Researcher: What surface does this minibinder cover on its target, a PX domain-containing protein?

Target: MSIKHHTQSLARFYTVSEPRRHPRGHTVYKVTARIVSRRNPEDVQEIVVWKRYSDFKKLHKDLWQIHKNLYRHTELFPPFAKAIVFGRFDETVIEERRQCAEDLLQFSANIPALYNSKQFEDFFKVLSQGDLHLSSSPTIPC

Starting binder: QWEEFLRAMMSQGMSPEELFSMIQRQIVRLQNQIYAIIEEMQEGRGEMSEEERERKAEQIRQLFEQIEMLQELLEKIISQ

Modeller: Binder helices 2 and 3 lie across a patch of strands, neighbouring helices and flanking loops. Every structure and binding effect here is computed rather than measured.

Researcher: What does F64Y/Q80Y do to binding?

Modeller: It impairs predicted binding, and no reliable bound arrangement emerges. F64, in helix 3, rests against target L10, A11 and V36, while terminal Q80 grazes target R72 and H73. A hydroxyl may suit that greasy strand patch poorly, but neither edit is isolated.

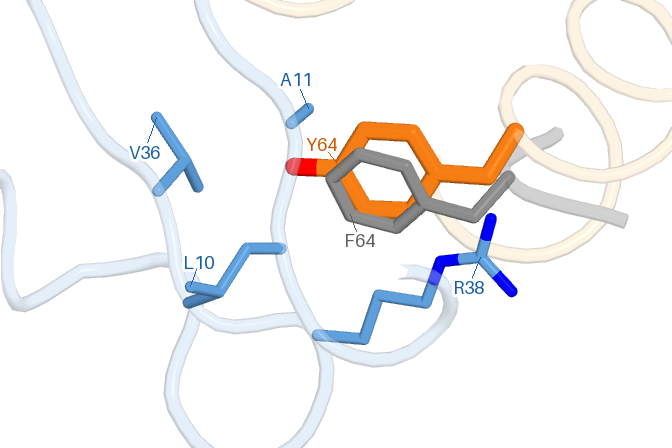
F64Y near target L10, A11, V36 and R38, with the old side chain gray, the new orange and target residues blue. Only one of the repeated predictions is pictured each time, with dashes for its possible hydrogen bonds; the text counts only contacts that most of the models share.

Researcher: Would R53A make the binder better?

Modeller: Probably not; predicted binding looks unchanged. Helix 3 loses its salt bridge to target E42, and binder P16 leaves target H73, so both contacts seem dispensable.

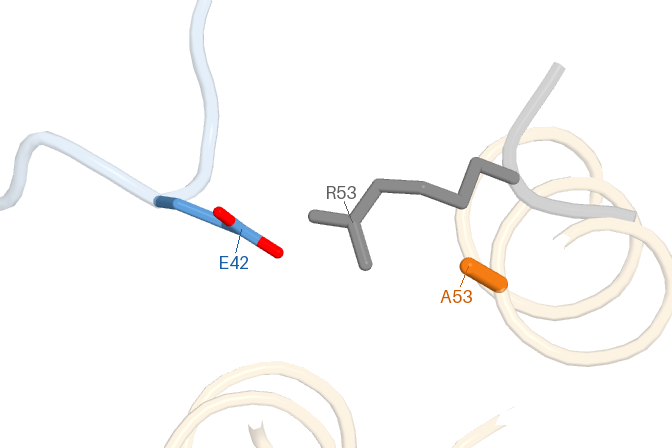
R53A beside target E42.

Researcher: How does I78K change binding?

Modeller: It erodes modelled binding. I78, late in helix 3, sits against target Y71 and I111, with backbone hydrogen bonds to target R72 and H73. The lysine design has no trustworthy placement, perhaps because burying a charge there is costly.

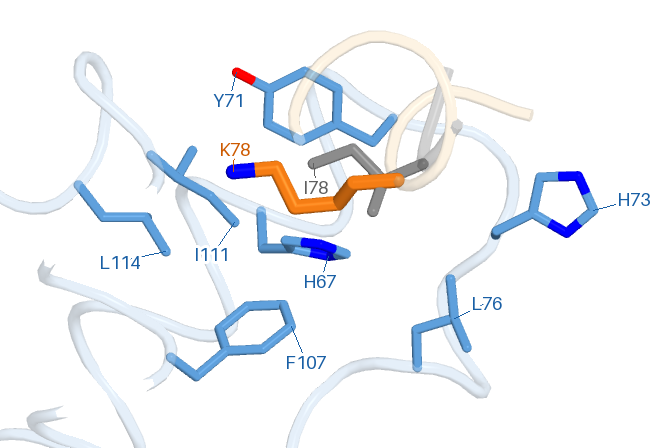
I78K, overlaid on the earlier pose, near target Y71, L76 and I111.

Researcher: If built, would M41R/Q42Y beat the working design?

Modeller: Probably not; they are predicted to be even. In helix 2, arginine leans on target E42 as methionine does, without a salt bridge, and tyrosine loses glutamine's faint contact there.

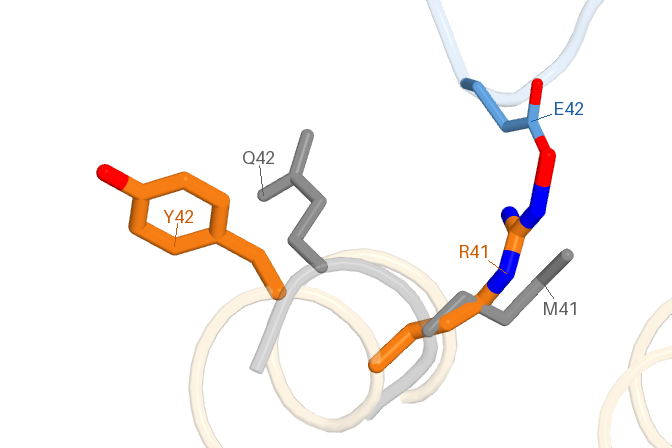
M41R/Q42Y beside target E42.

Researcher: Is E17L/R53Q harmful or helpful?

Modeller: Neither; the prediction is roughly neutral. Leucine keeps helix 2 against target L76. The bridge to target E42 and P16's contact with target H73 go, while binder Q31 gains a hydrogen bond to target R12's backbone.

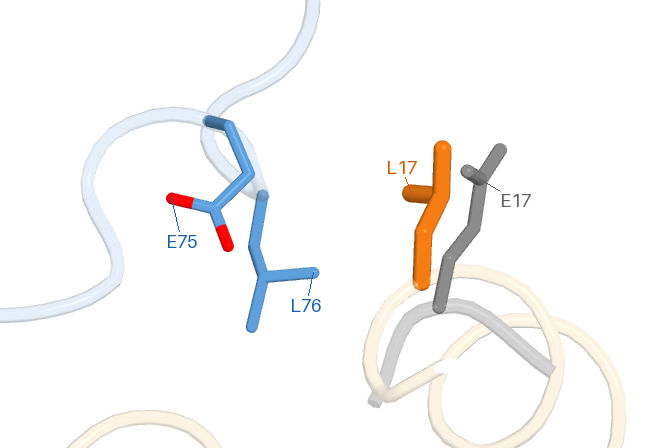
E17L near target E75 and L76.

Researcher: Explain what P16T/M41K/I78W does.

Modeller: It leaves computed binding unchanged. Threonine loosens contact with target H73, and lysine replaces R53 in bridging to target E42. Tryptophan retains target Y71 but loses target I111 and the backbone bonds. Binder E17 and Y35 also leave target L76 and F13, respectively. The contacts don't explain why these losses cost so little.

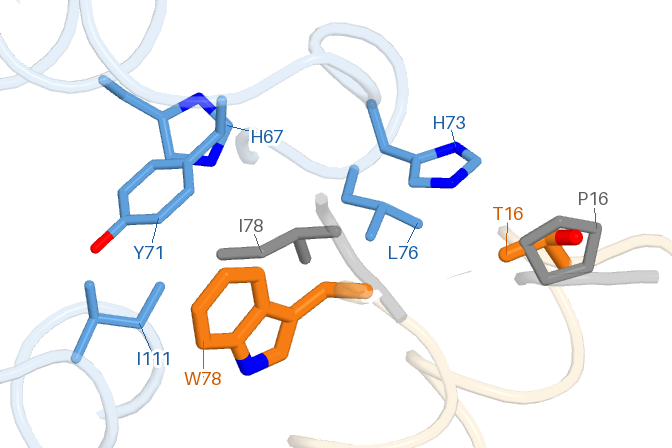
I78W and P16T near target Y71, H73, L76 and I111.

Researcher: Would V28R improve the binder?

Modeller: Probably, yes; predicted binding improves, making this the working design. Valine in helix 2 has no lasting target contact, whereas the longer arginine reaches target Q106, lying against it and hydrogen bonding. That reach plausibly explains the gain.

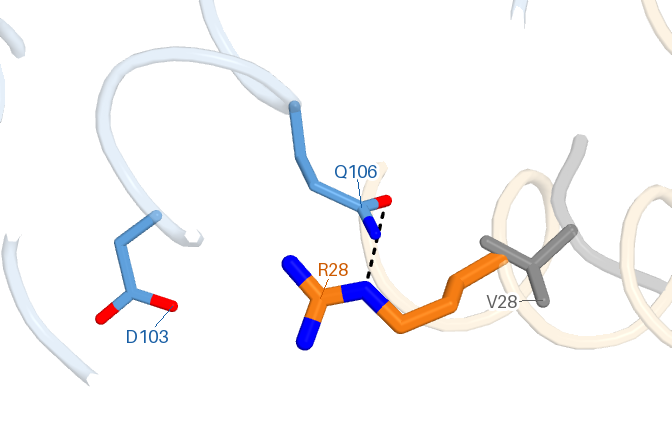
V28R near target D103 and Q106.

Researcher: Briefly, how does Q24M change binding?

Modeller: It leaves predicted binding as is. Methionine turns helix 2's glancing contact with target F107 and N110 into firmer packing, apparently without net benefit.

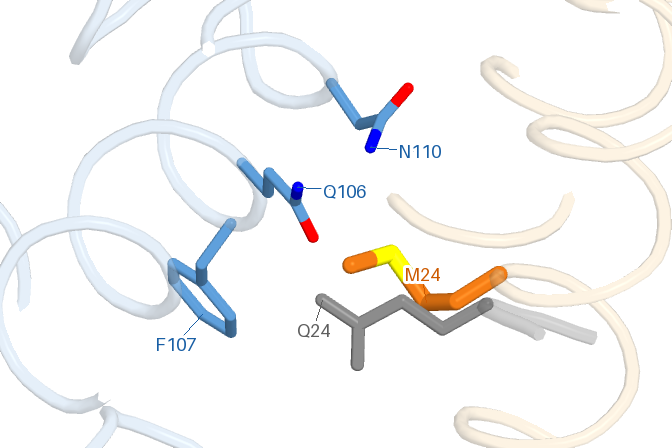
Q24M near target Q106, F107 and N110.

Researcher: Would A57M/I78L outbind the working design?

Modeller: Most likely, yes, by prediction, and both edits carry forward. In helix 3, methionine settles onto target P41, which alanine hardly reaches. Leucine keeps target Y71 and I111, adds target L76, and recovers the starting backbone bonds to target R72 and H73. Better nonpolar fit at either site could be responsible.

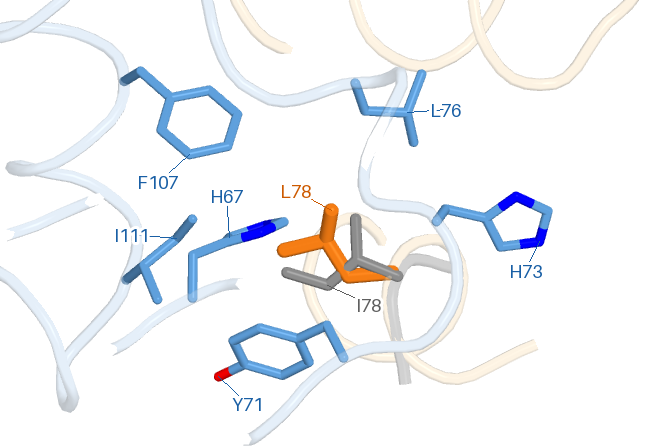
I78L among target Y71, H73, L76 and I111.

Researcher: Does E65D/E75L harm or help the complex?

Modeller: It is predicted to help, and becomes the working design. In helix 3, aspartate preserves the salt bridge to target R38. Leucine gives up a hydrogen bond to target Y71 but stays against the ring and adds target I111 and P112. That patch may prefer a hydrophobic partner, though the edits aren't separated.

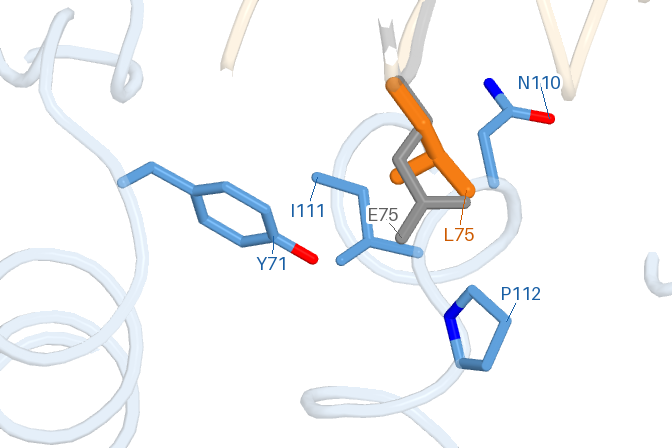
E75L near target Y71, I111 and P112.

Researcher: What does I27T/F64V do to binding?

Modeller: It impairs modelled binding. F64 spans target L10, A11, V36, S37 and R38, whereas valine meets only target S9. Threonine in helix 2 withdraws from target N110. Binder Q31 and I34 gain contacts, but I38, E68 and Q71 lose some. Smaller side chains probably leave the interface underfilled.

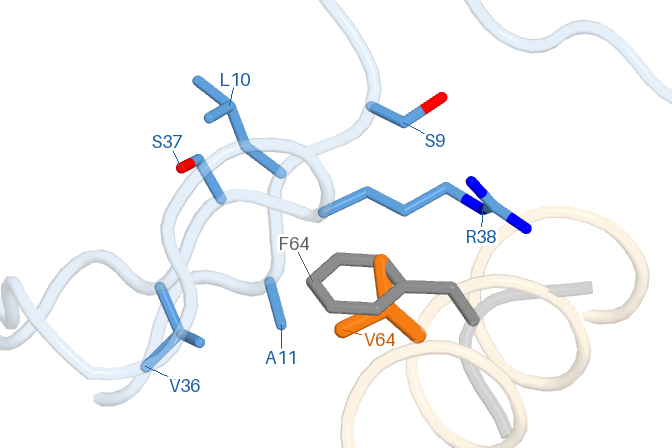
F64V near target S9, L10, A11 and V36.

Researcher: Would Q24L/F64T/Q71E make it better?

Modeller: Probably not; predicted binding looks far worse. Leucine only skims target N110, and threonine retains just target L10 from the ring's patch. Glutamate in helix 3 trades a hydrogen bond to target N110 for a salt bridge to target R12. Binder I38 and I60 also leave target P41. Losing the ring again is a plausible contributor.

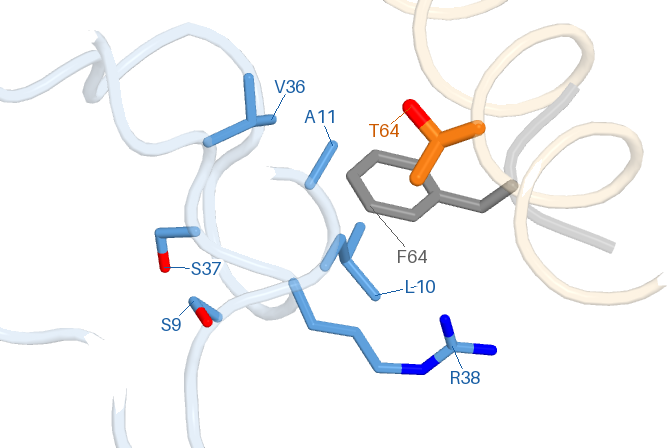
F64T near target L10, A11, V36 and R38.

Researcher: How does E17R/Q31K/Y35M affect binding?

Modeller: It boosts predicted binding, and these helix 2 edits all stay. Arginine replaces an acid close to target E75, hydrogen bonds to that residue's backbone and keeps target L76. Lysine preserves the bond to target R12's backbone. Methionine holds target F13 but drops target R34 and V36. Relieved charge repulsion may contribute.

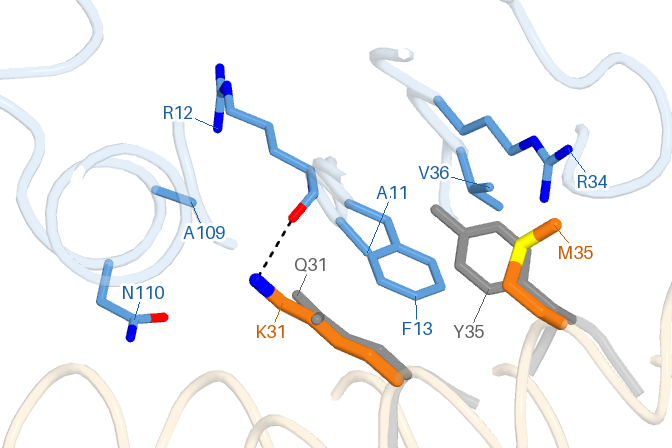
Y35M and Q31K near target R12, F13, R34 and V36.

Researcher: On this background, would Q24M beat the working design?

Modeller: Probably not; they are expected to tie. Glutamine and methionine both merely brush target F107 and N110, with methionine also grazing target Q106.

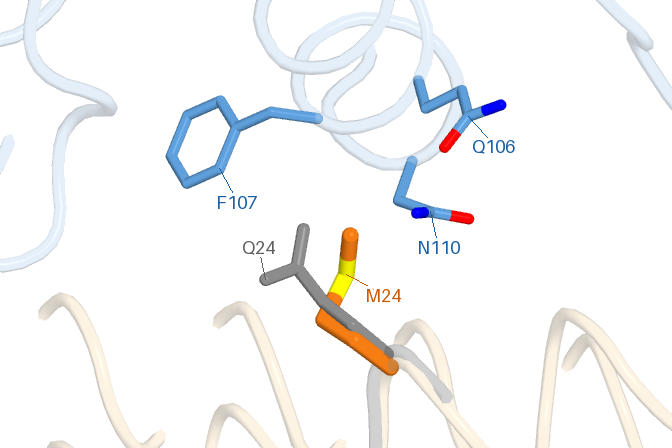
Q24M beside target Q106, F107 and N110.

Researcher: Is D65S/L74Q/L78N harmful or helpful?

Modeller: Very harmful, in the prediction. Serine loses the salt bridge to target R38, and glutamine swaps packing against target N110 for a hydrogen bond. Asparagine bonds to target H67 but loses target I111 and the backbone bond to target H73. The new hydrogen bonds seemingly cannot repay helix 3's lost packing and charge pairing.

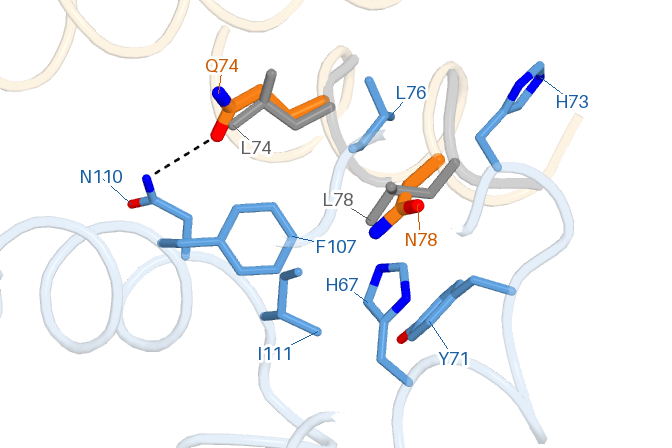
L78N and L74Q near target H67, Y71, N110 and I111.

Researcher: Explain what I27Y/I38L/L75P does.

Modeller: It weakens computed binding. Tyrosine gains a hydrogen bond to target A109's backbone, and leucine in helix 2 exchanges target V44 for target E42. Proline abandons target I111 and P112, while binder Q71 leaves target N110. Lacking a backbone hydrogen bond donor, proline may distort helix 3, though its share is unknown.

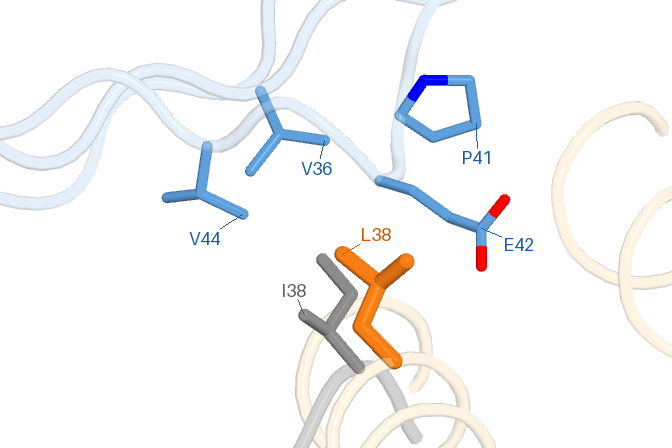
I38L among target V36, P41, E42 and V44.

Researcher: Would Q42L/R61K be an improvement?

Modeller: Probably not; modelled binding looks the same. Leucine sits closer against target E42, while lysine in helix 3, like arginine, scarcely meets target R38.

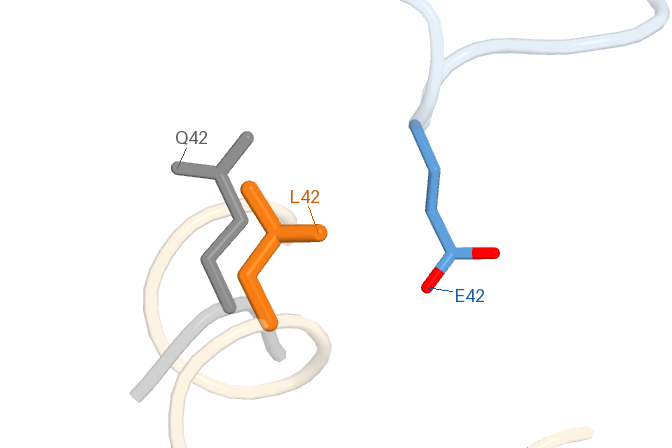
Q42L beside target E42.

Researcher: How does P16A/E72N/Q80D change binding?

Modeller: Predicted binding stays as is. Position 16 remains marginal. E72's hydrogen bond to target S2, Q80's backbone bond to target R72 and E68's bridge to target R38 disappear, suggesting these polar contacts add little.

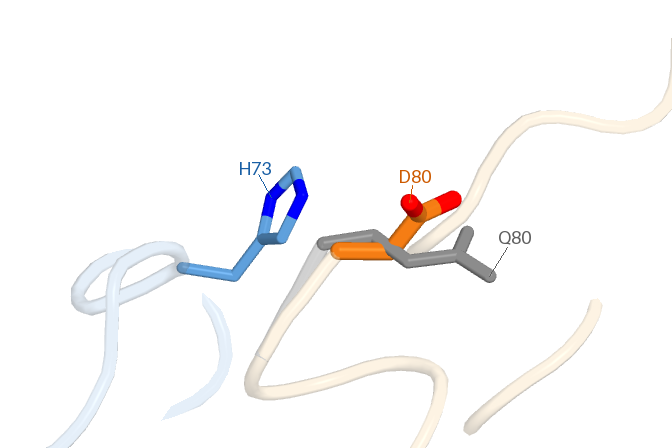
Q80D beside target H73.

Researcher: If built, would M57F/I60V beat the working design?

Modeller: Probably not; the predictions are level. Both helix 3 positions stay against target P41, and phenylalanine adds target E42. This loop seems to accept various hydrophobic shapes.

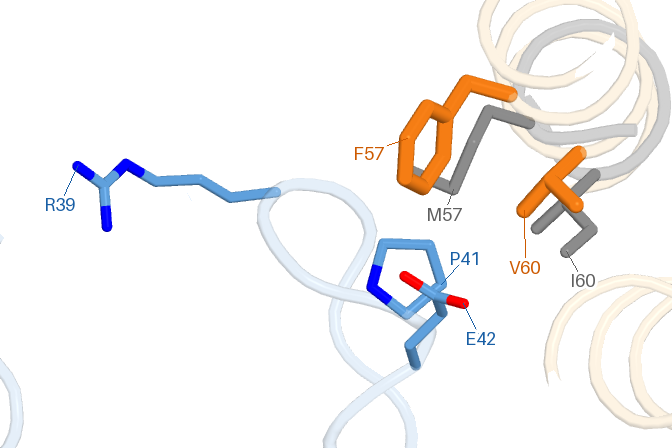
M57F/I60V near target R39, P41 and E42.

Researcher: Which design is best overall?

Modeller: The one carrying E17R/V28R/Q31K/Y35M/A57M/E65D/E75L/I78L. It has a confidently modelled interface and is predicted to bind far better than the start.

Final binder: QWEEFLRAMMSQGMSPRELFSMIQRQIRRLKNQIMAIIEEMQEGRGEMSEEERERKMEQIRQLFDQIEMLQELLLKILSQ

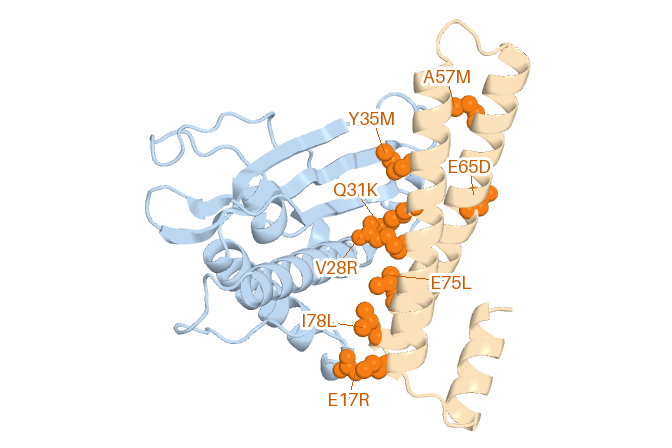
The final complex, target pale blue and binder pale orange, with side chains changed from the start as orange spheres.

Researcher: What does this target want from a binder?

Modeller: The predictions favor hydrophobic anchors on helix 3: phenylalanine at 64 over target L10, A11 and V36, and leucine at 78 against target Y71, L76 and I111. Binder L74 and L75 sit alongside, with nonpolar side chains at 57 and 60 covering target P41. On helix 2, F20, M35 and I38 extend the packing.

Among polar positions, they favor arginine at 28 reaching target Q106, the only gain isolated to one edit. Arginine at 17 near target E75 and an acid at 65 facing target R38 have support only from combined edits.

Designs are predicted to suffer with tyrosine or small residues at 64, lysine or asparagine at 78, or proline at 75, although only I78K appears alone. Extra contact at 24 or around target E42 brings no predicted gain.